The target was a DUF1499 domain-containing protein from Exiguobacterium.

Target sequence: MGLKERLQKQLETSDTHKNEKLRTHYYAATAEMLFTGLEAAITRQQGTVKRVDQGRGELAFQASGLDGLATVIMVGSGRTAVDLFLHRDGLLGPDLEKWIESIYQDLDAAYRLKMIGTREIT

Starting minibinder sequence: MSEEEDRERFQSLLAYQEFAHNARKEIEEKKANKKEIEEILDKYEKELLKYLLSQGISEDIAKEFASRIQNYSLVYN

All structures and binding outcomes here were computed predictions, not experimental measurements.

## Round 1: Gln17

In the starting binder, which served as the first reference, glutamine 17 was changed to histidine. From helix 1, Gln17 had rested against target Ser14 and hydrogen-bonded to Thr24, Asp83 and the backbone of Asp15. Per the model, binding fell far below the reference. The variant could not be placed confidently on the target, perhaps because a rigid ring could not reproduce the amide's hydrogen bonds.

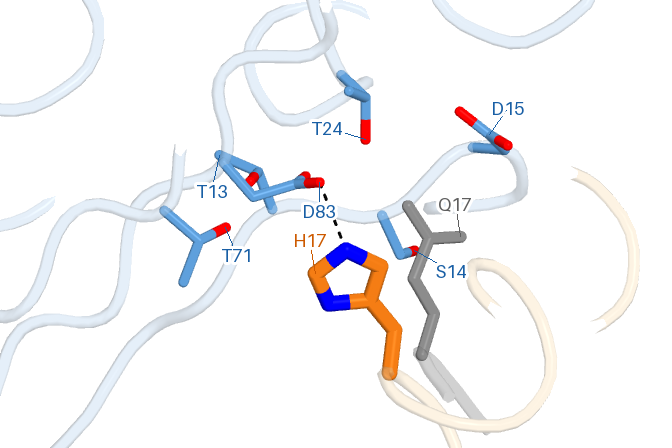
Glutamine 17 (gray) to histidine (orange), with target residues including Ser14, Asp15, Thr24 and Asp83 in blue. These views use one predicted model apiece and draw its polar contacts as dashes; the discussion ignores those that don't recur across predictions.

## Round 2: Asn71

Binder asparagine 71, in helix 3, was changed to aspartate. It had hydrogen-bonded to target Glu58 and touched Leu69. Predicted affinity stood far below that of the reference. No reliable complex emerged, probably because the new carboxylate could not donate a hydrogen bond and repelled Glu58.

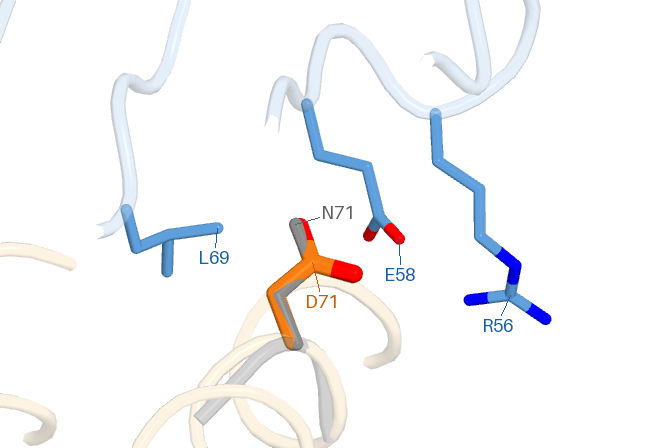
Asparagine 71 to aspartate, overlaid on the reference pose, with target Arg56, Glu58 and Leu69.

## Round 3: Leu13

Binder leucine 13, which lay in helix 1 against target Tyr26 and Val75, was changed to tyrosine. Put simply, the binder was expected to stick less tightly. Its placement became uncertain, suggesting that the larger, more polar ring fitted this hydrophobic patch poorly.

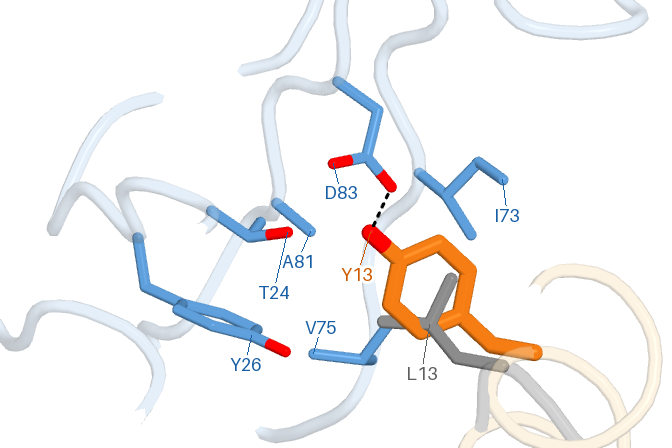
Leucine 13 to tyrosine, with target Tyr26, Ile73 and Val75.

## Round 4: Lys31

Lysine 31, in a binder loop touching target Glu5, was changed to leucine. The replacement was computed to be highly unfavorable for binding. No dependable binding geometry was found. Lost attraction to Glu5 may have contributed, although that contact hardly explained so large a drop.

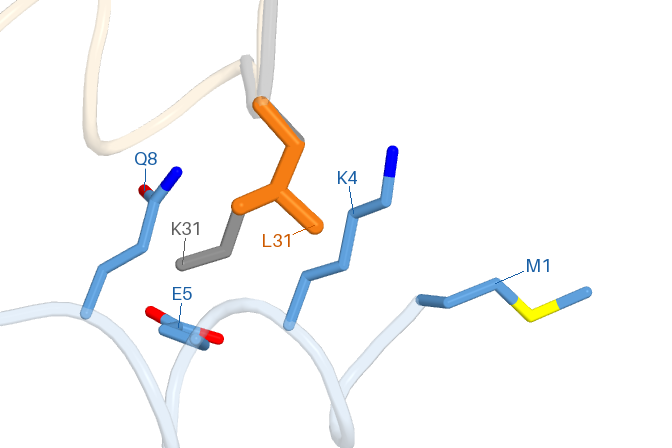
Lysine 31 to leucine, overlaid on the reference pose, with target Lys4, Glu5 and Gln8.

## Round 5: Arg68

Binder arginine 68, in helix 3, was changed to tryptophan. It had hydrogen-bonded to the backbone of target Arg56 and leaned on Ile73. The predicted verdict on binding was roughly steady, and the starting design remained the reference.

Trp68 preserved those interactions, plausibly because indole also offers a donor and a nonpolar surface. Elsewhere, gains and losses may have balanced: binder Phe10 reached target Arg79, for example, while binder Ser67 lost its hydrogen bond to target Arg56.

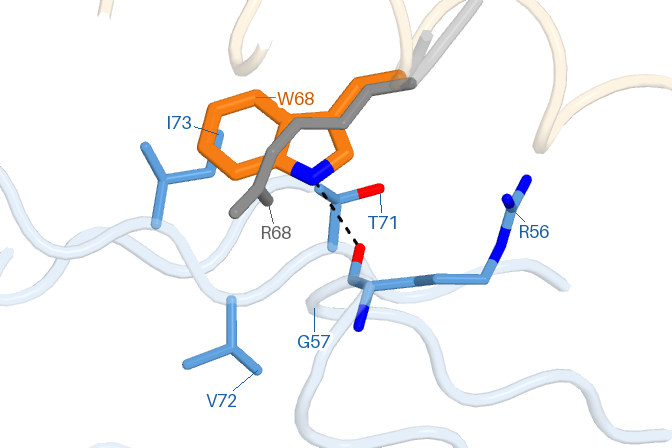
Arginine 68 to tryptophan, with target Arg56, Gly57 and Ile73.

## Round 6: Asp6

Binder aspartate 6, in helix 1, was changed to glutamate. It had touched target Gly76 and hydrogen-bonded to the backbone of Ser77. The replacement improved predicted affinity, and this variant became the reference.

Glu6 kept the same partners, while binder Val75 lost contact with target Asp67. The extra methylene may have let the carboxylate reach the target loop with less strain, though the contacts alone did not explain the gain.

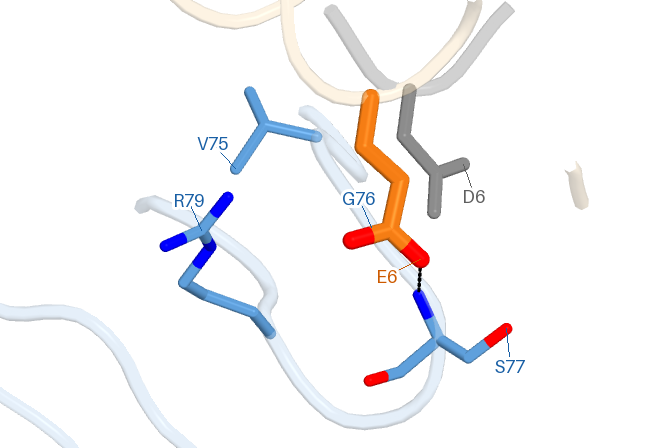
Aspartate 6 to glutamate, with target Gly76, Ser77 and Arg79.

## Round 7: Phe10

Binder phenylalanine 10, in helix 1, was changed to tryptophan. In the reference it lay against target Tyr26 and Met115. Modelled binding moved downward, so phenylalanine stayed.

Trp10 retained Met115 but lost Tyr26. Binder Met1 and Arg9 also parted from target Gly76 and Val75, respectively, although binder Tyr76 gained target His87. The bulkier ring probably unsettled the beginning of helix 1.

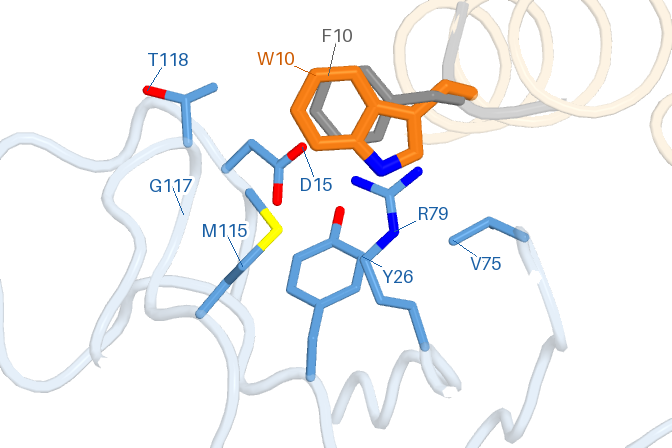
Phenylalanine 10 to tryptophan, with target Tyr26, Val75, Arg79 and Met115.

## Round 8: Arg68

Binder arginine 68, still contacting target Ile73 and the Arg56 backbone, was changed to lysine. Computed affinity stood above that of the reference, and Lys68 was carried forward alongside Glu6.

Lysine kept the hydrogen bond and the packing. Binder Tyr76 gained target His87, and binder Phe10 lost target Met115. Since arginine, tryptophan and lysine all had the same partners, the contacts left the advantage unexplained; a slimmer side chain may simply have fitted more easily.

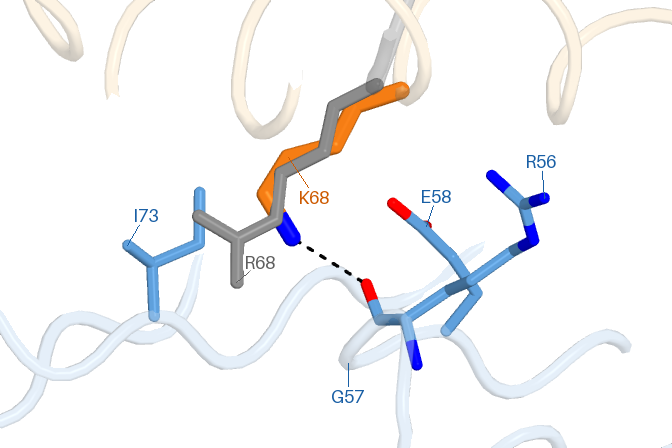
Arginine 68 to lysine, with target Arg56, Glu58 and Ile73.

## Round 9: Val75

The binder's valine 75, in helix 3, was changed to isoleucine. It had nestled against target Asp67, Gly68, Leu69 and Phe85. In short, the binder was predicted to stick about as before, and valine was retained.

Ile75 additionally reached target His87, but binder Tyr76 lost its packing against Phe85 and His87. The larger residue seemed to gain surface at its neighbor's expense.

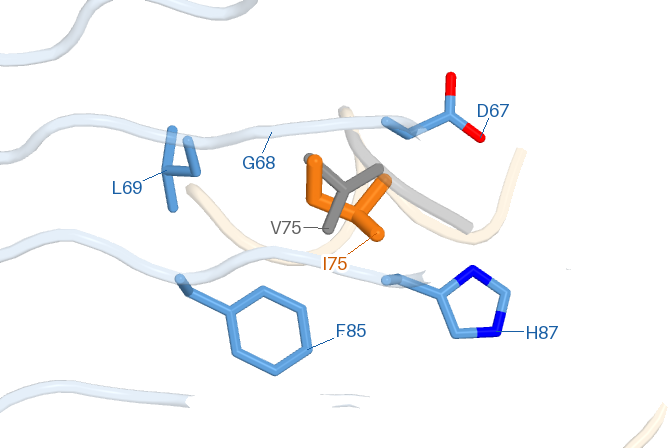
Valine 75 to isoleucine, with target Asp67, Gly68, Leu69, Phe85 and His87.

## Round 10: Met1

Methionine 1, at the binder's amino terminus, was changed to arginine. It had rested on target Met74 and Gly76. In the model, this was strongly unfavorable for binding, and the reference was unchanged. The variant had no well-defined docking arrangement. A charged group was presumably ill suited to a spot where methionine had supplied nonpolar packing.

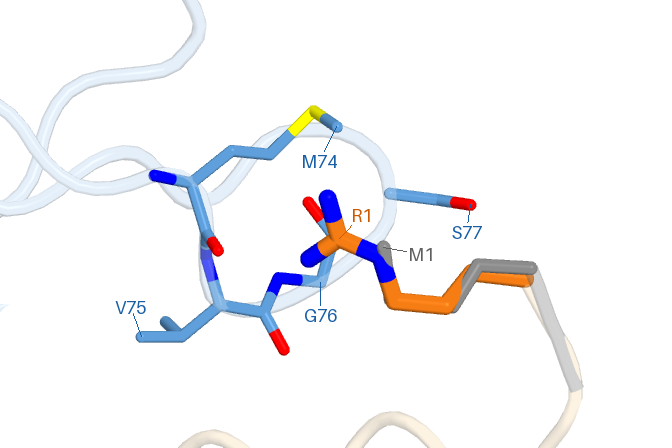
Methionine 1 to arginine, overlaid on the reference pose, with target Met74, Val75 and Gly76.

## Round 11: Asn71

Binder asparagine 71, which now touched and hydrogen-bonded to target Glu58 alone, was changed to serine. The computed verdict was improved binding, and Ser71 joined the reference.

Serine hydrogen-bonded to target Arg56 as well as Glu58 and packed against Leu69. Farther away, binder Phe10 gained target Val75, Arg79 and Met115, while binder Leu14 left target Asp15. A small, neutral hydroxyl, able both to donate and to accept, probably suited the oppositely charged Arg56 and Glu58 better than the longer amide or aspartate's negative charge.

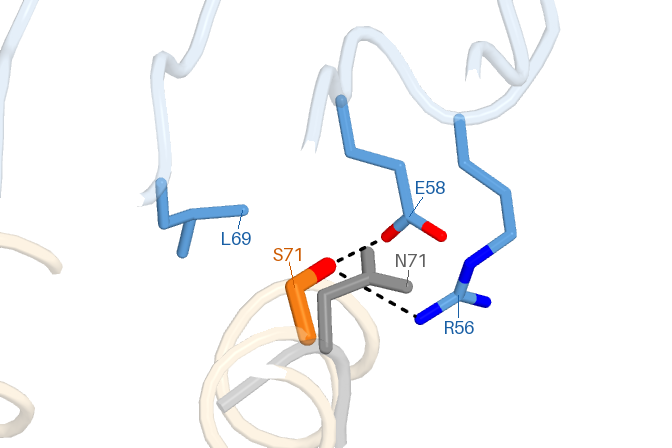
Asparagine 71 to serine, with target Arg56, Glu58 and Leu69.

## Round 12: Ser67

Binder serine 67, in helix 3, was changed to asparagine. Its backbone had hydrogen-bonded to target Arg56. The replacement left predicted affinity essentially as it was and was not kept.

Asn67 added a side-chain hydrogen bond to Arg56, while binder Phe10 lost target Val75 and Arg79. The new bond may have done little more than repay the cost of displacing water.

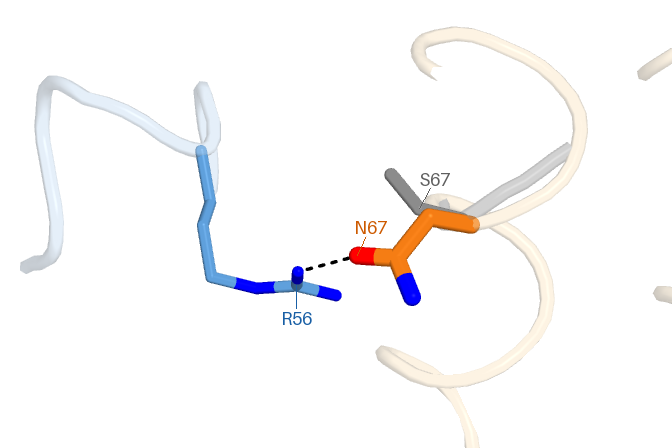
Serine 67 to asparagine, with target Arg56.

## Round 13: Tyr76

Tyrosine 76, in the binder's tail, was changed to phenylalanine. It had hydrogen-bonded to target Gln10 and lain against Phe85 and His87. Per the model, binding moved neither clearly up nor down, and tyrosine stayed.

Phe76 kept only Phe85, suggesting that the hydroxyl and the His87 contact contributed little.

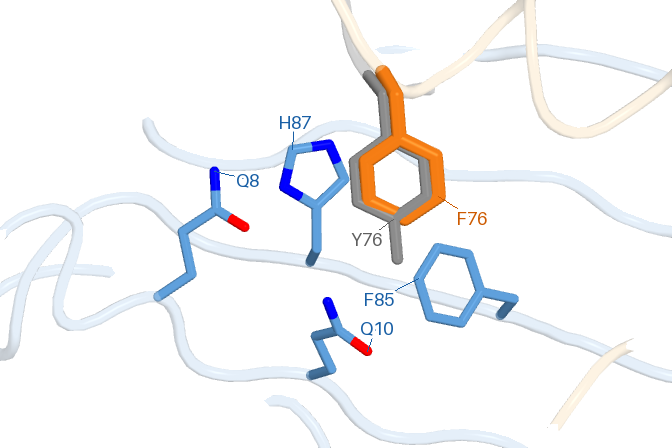
Tyrosine 76 to phenylalanine, with target Gln10, Phe85 and His87.

## Round 14: Leu14

Binder leucine 14, which only grazed target Asp15 and Thr16 from helix 1, was changed to serine. Expected affinity stood about level with that of the reference, which was retained. Ser14 made no persistent target contact, consistent with a tolerant position at the rim of the interface.

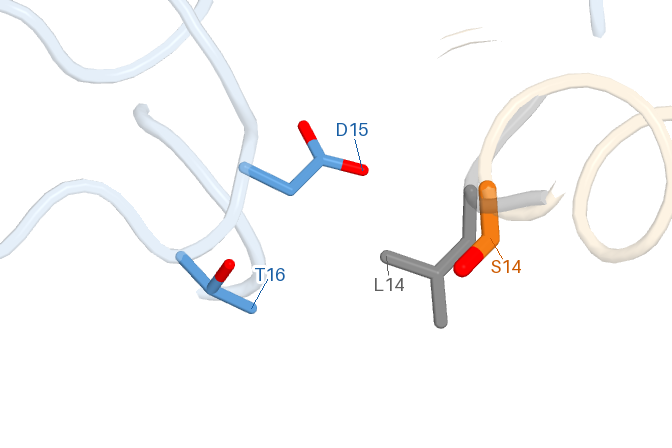
Leucine 14 to serine, with target Asp15 and Thr16.

## Round 15: Glu29

Binder glutamate 29, a helix 1 residue with no lasting target contact, was changed to aspartate. Put plainly, the modelled binder held about as tightly as before, and the replacement was set aside. Asp29 likewise found no regular partner, so shortening the side chain probably mattered little to the interface.

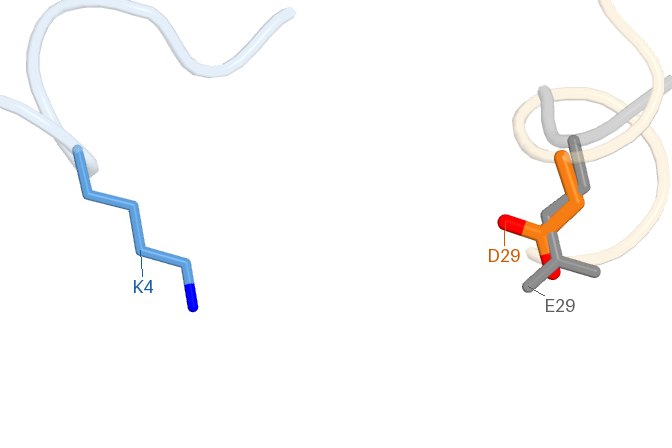
Glutamate 29 to aspartate, with target Lys4.

## Round 16: Met1

Binder methionine 1, still lying against target Met74 and Gly76, was changed to tryptophan. The replacement was predicted to be unfavorable for binding, and methionine remained.

Trp1 kept those partners and added target Val75, but the binder's own Val75 lost a backbone hydrogen bond to target His87. The large ring may have shifted the binder. Together with the arginine result, this suggested a preference for a flexible, uncharged side chain.

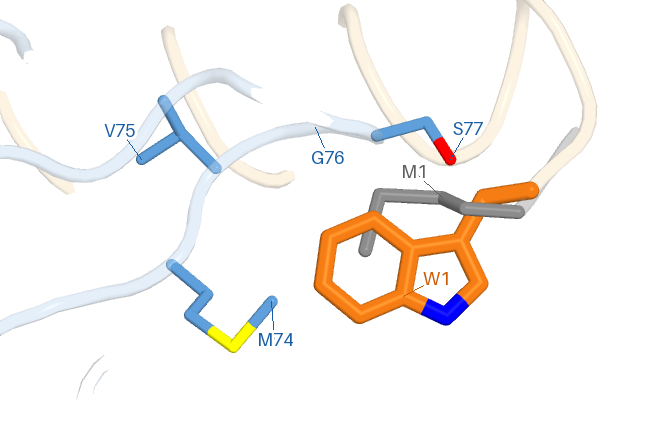
Methionine 1 to tryptophan, with target Met74, Val75 and Gly76.

## What the predictions favored

The best design was the round 11 variant, combining aspartate 6 to glutamate, arginine 68 to lysine and asparagine 71 to serine. Its predicted binding was far better than that of the starting design, and its interface was modelled with confidence.

Final sequence: MSEEEERERFQSLLAYQEFAHNARKEIEEKKANKKEIEEILDKYEKELLKYLLSQGISEDIAKEFASKIQSYSLVYN

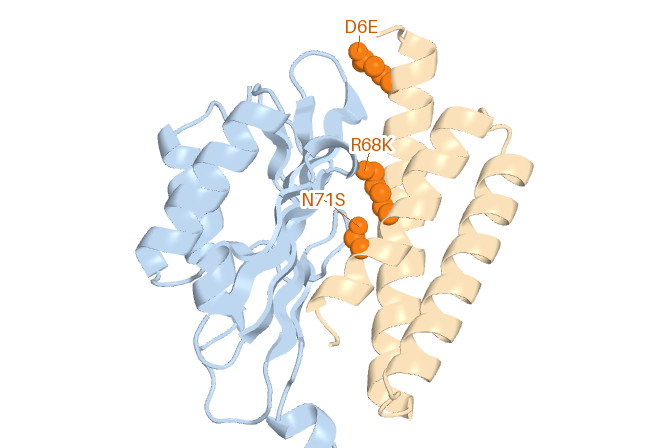
The final complex, with the target pale blue, the binder pale orange and the side chains that differ from the start as orange spheres.

Along binder helix 1, the predictions favored moderately sized hydrophobic residues, Phe10 and Leu13, over target Tyr26 and Val75. Polar groups flanked this patch: Glu6 reached the backbone of target Ser77, and the Gln17 amide engaged target Asp15, Thr24 and Asp83. At the terminus, flexible Met1 was preferred. Binder Arg9 bonded to the backbone of target Met74, and binder His21 and Arg24 to target Glu12, but these positions were never varied.

Along helix 3, the predictions favored a slender donor, Lys68, at the backbone of target Arg56, and a small hydroxyl, Ser71, between target Arg56 and Glu58. Binder Phe65, Tyr72, Leu74 and Val75 covered the nonpolar strand residues Ala60, Leu69, Ile73 and Phe85 of the target. Binder positions 14, 29, 67, 75 and 76 tolerated the replacements tried, without clear benefit.

The changes to avoid, according to the model, were a negative charge at binder position 71, histidine at 17, larger aromatic side chains at 1, 10 and 13, and arginine at 1. Leucine at 31 was also strongly disfavored in the starting design, even though Lys31 lay outside the final interface.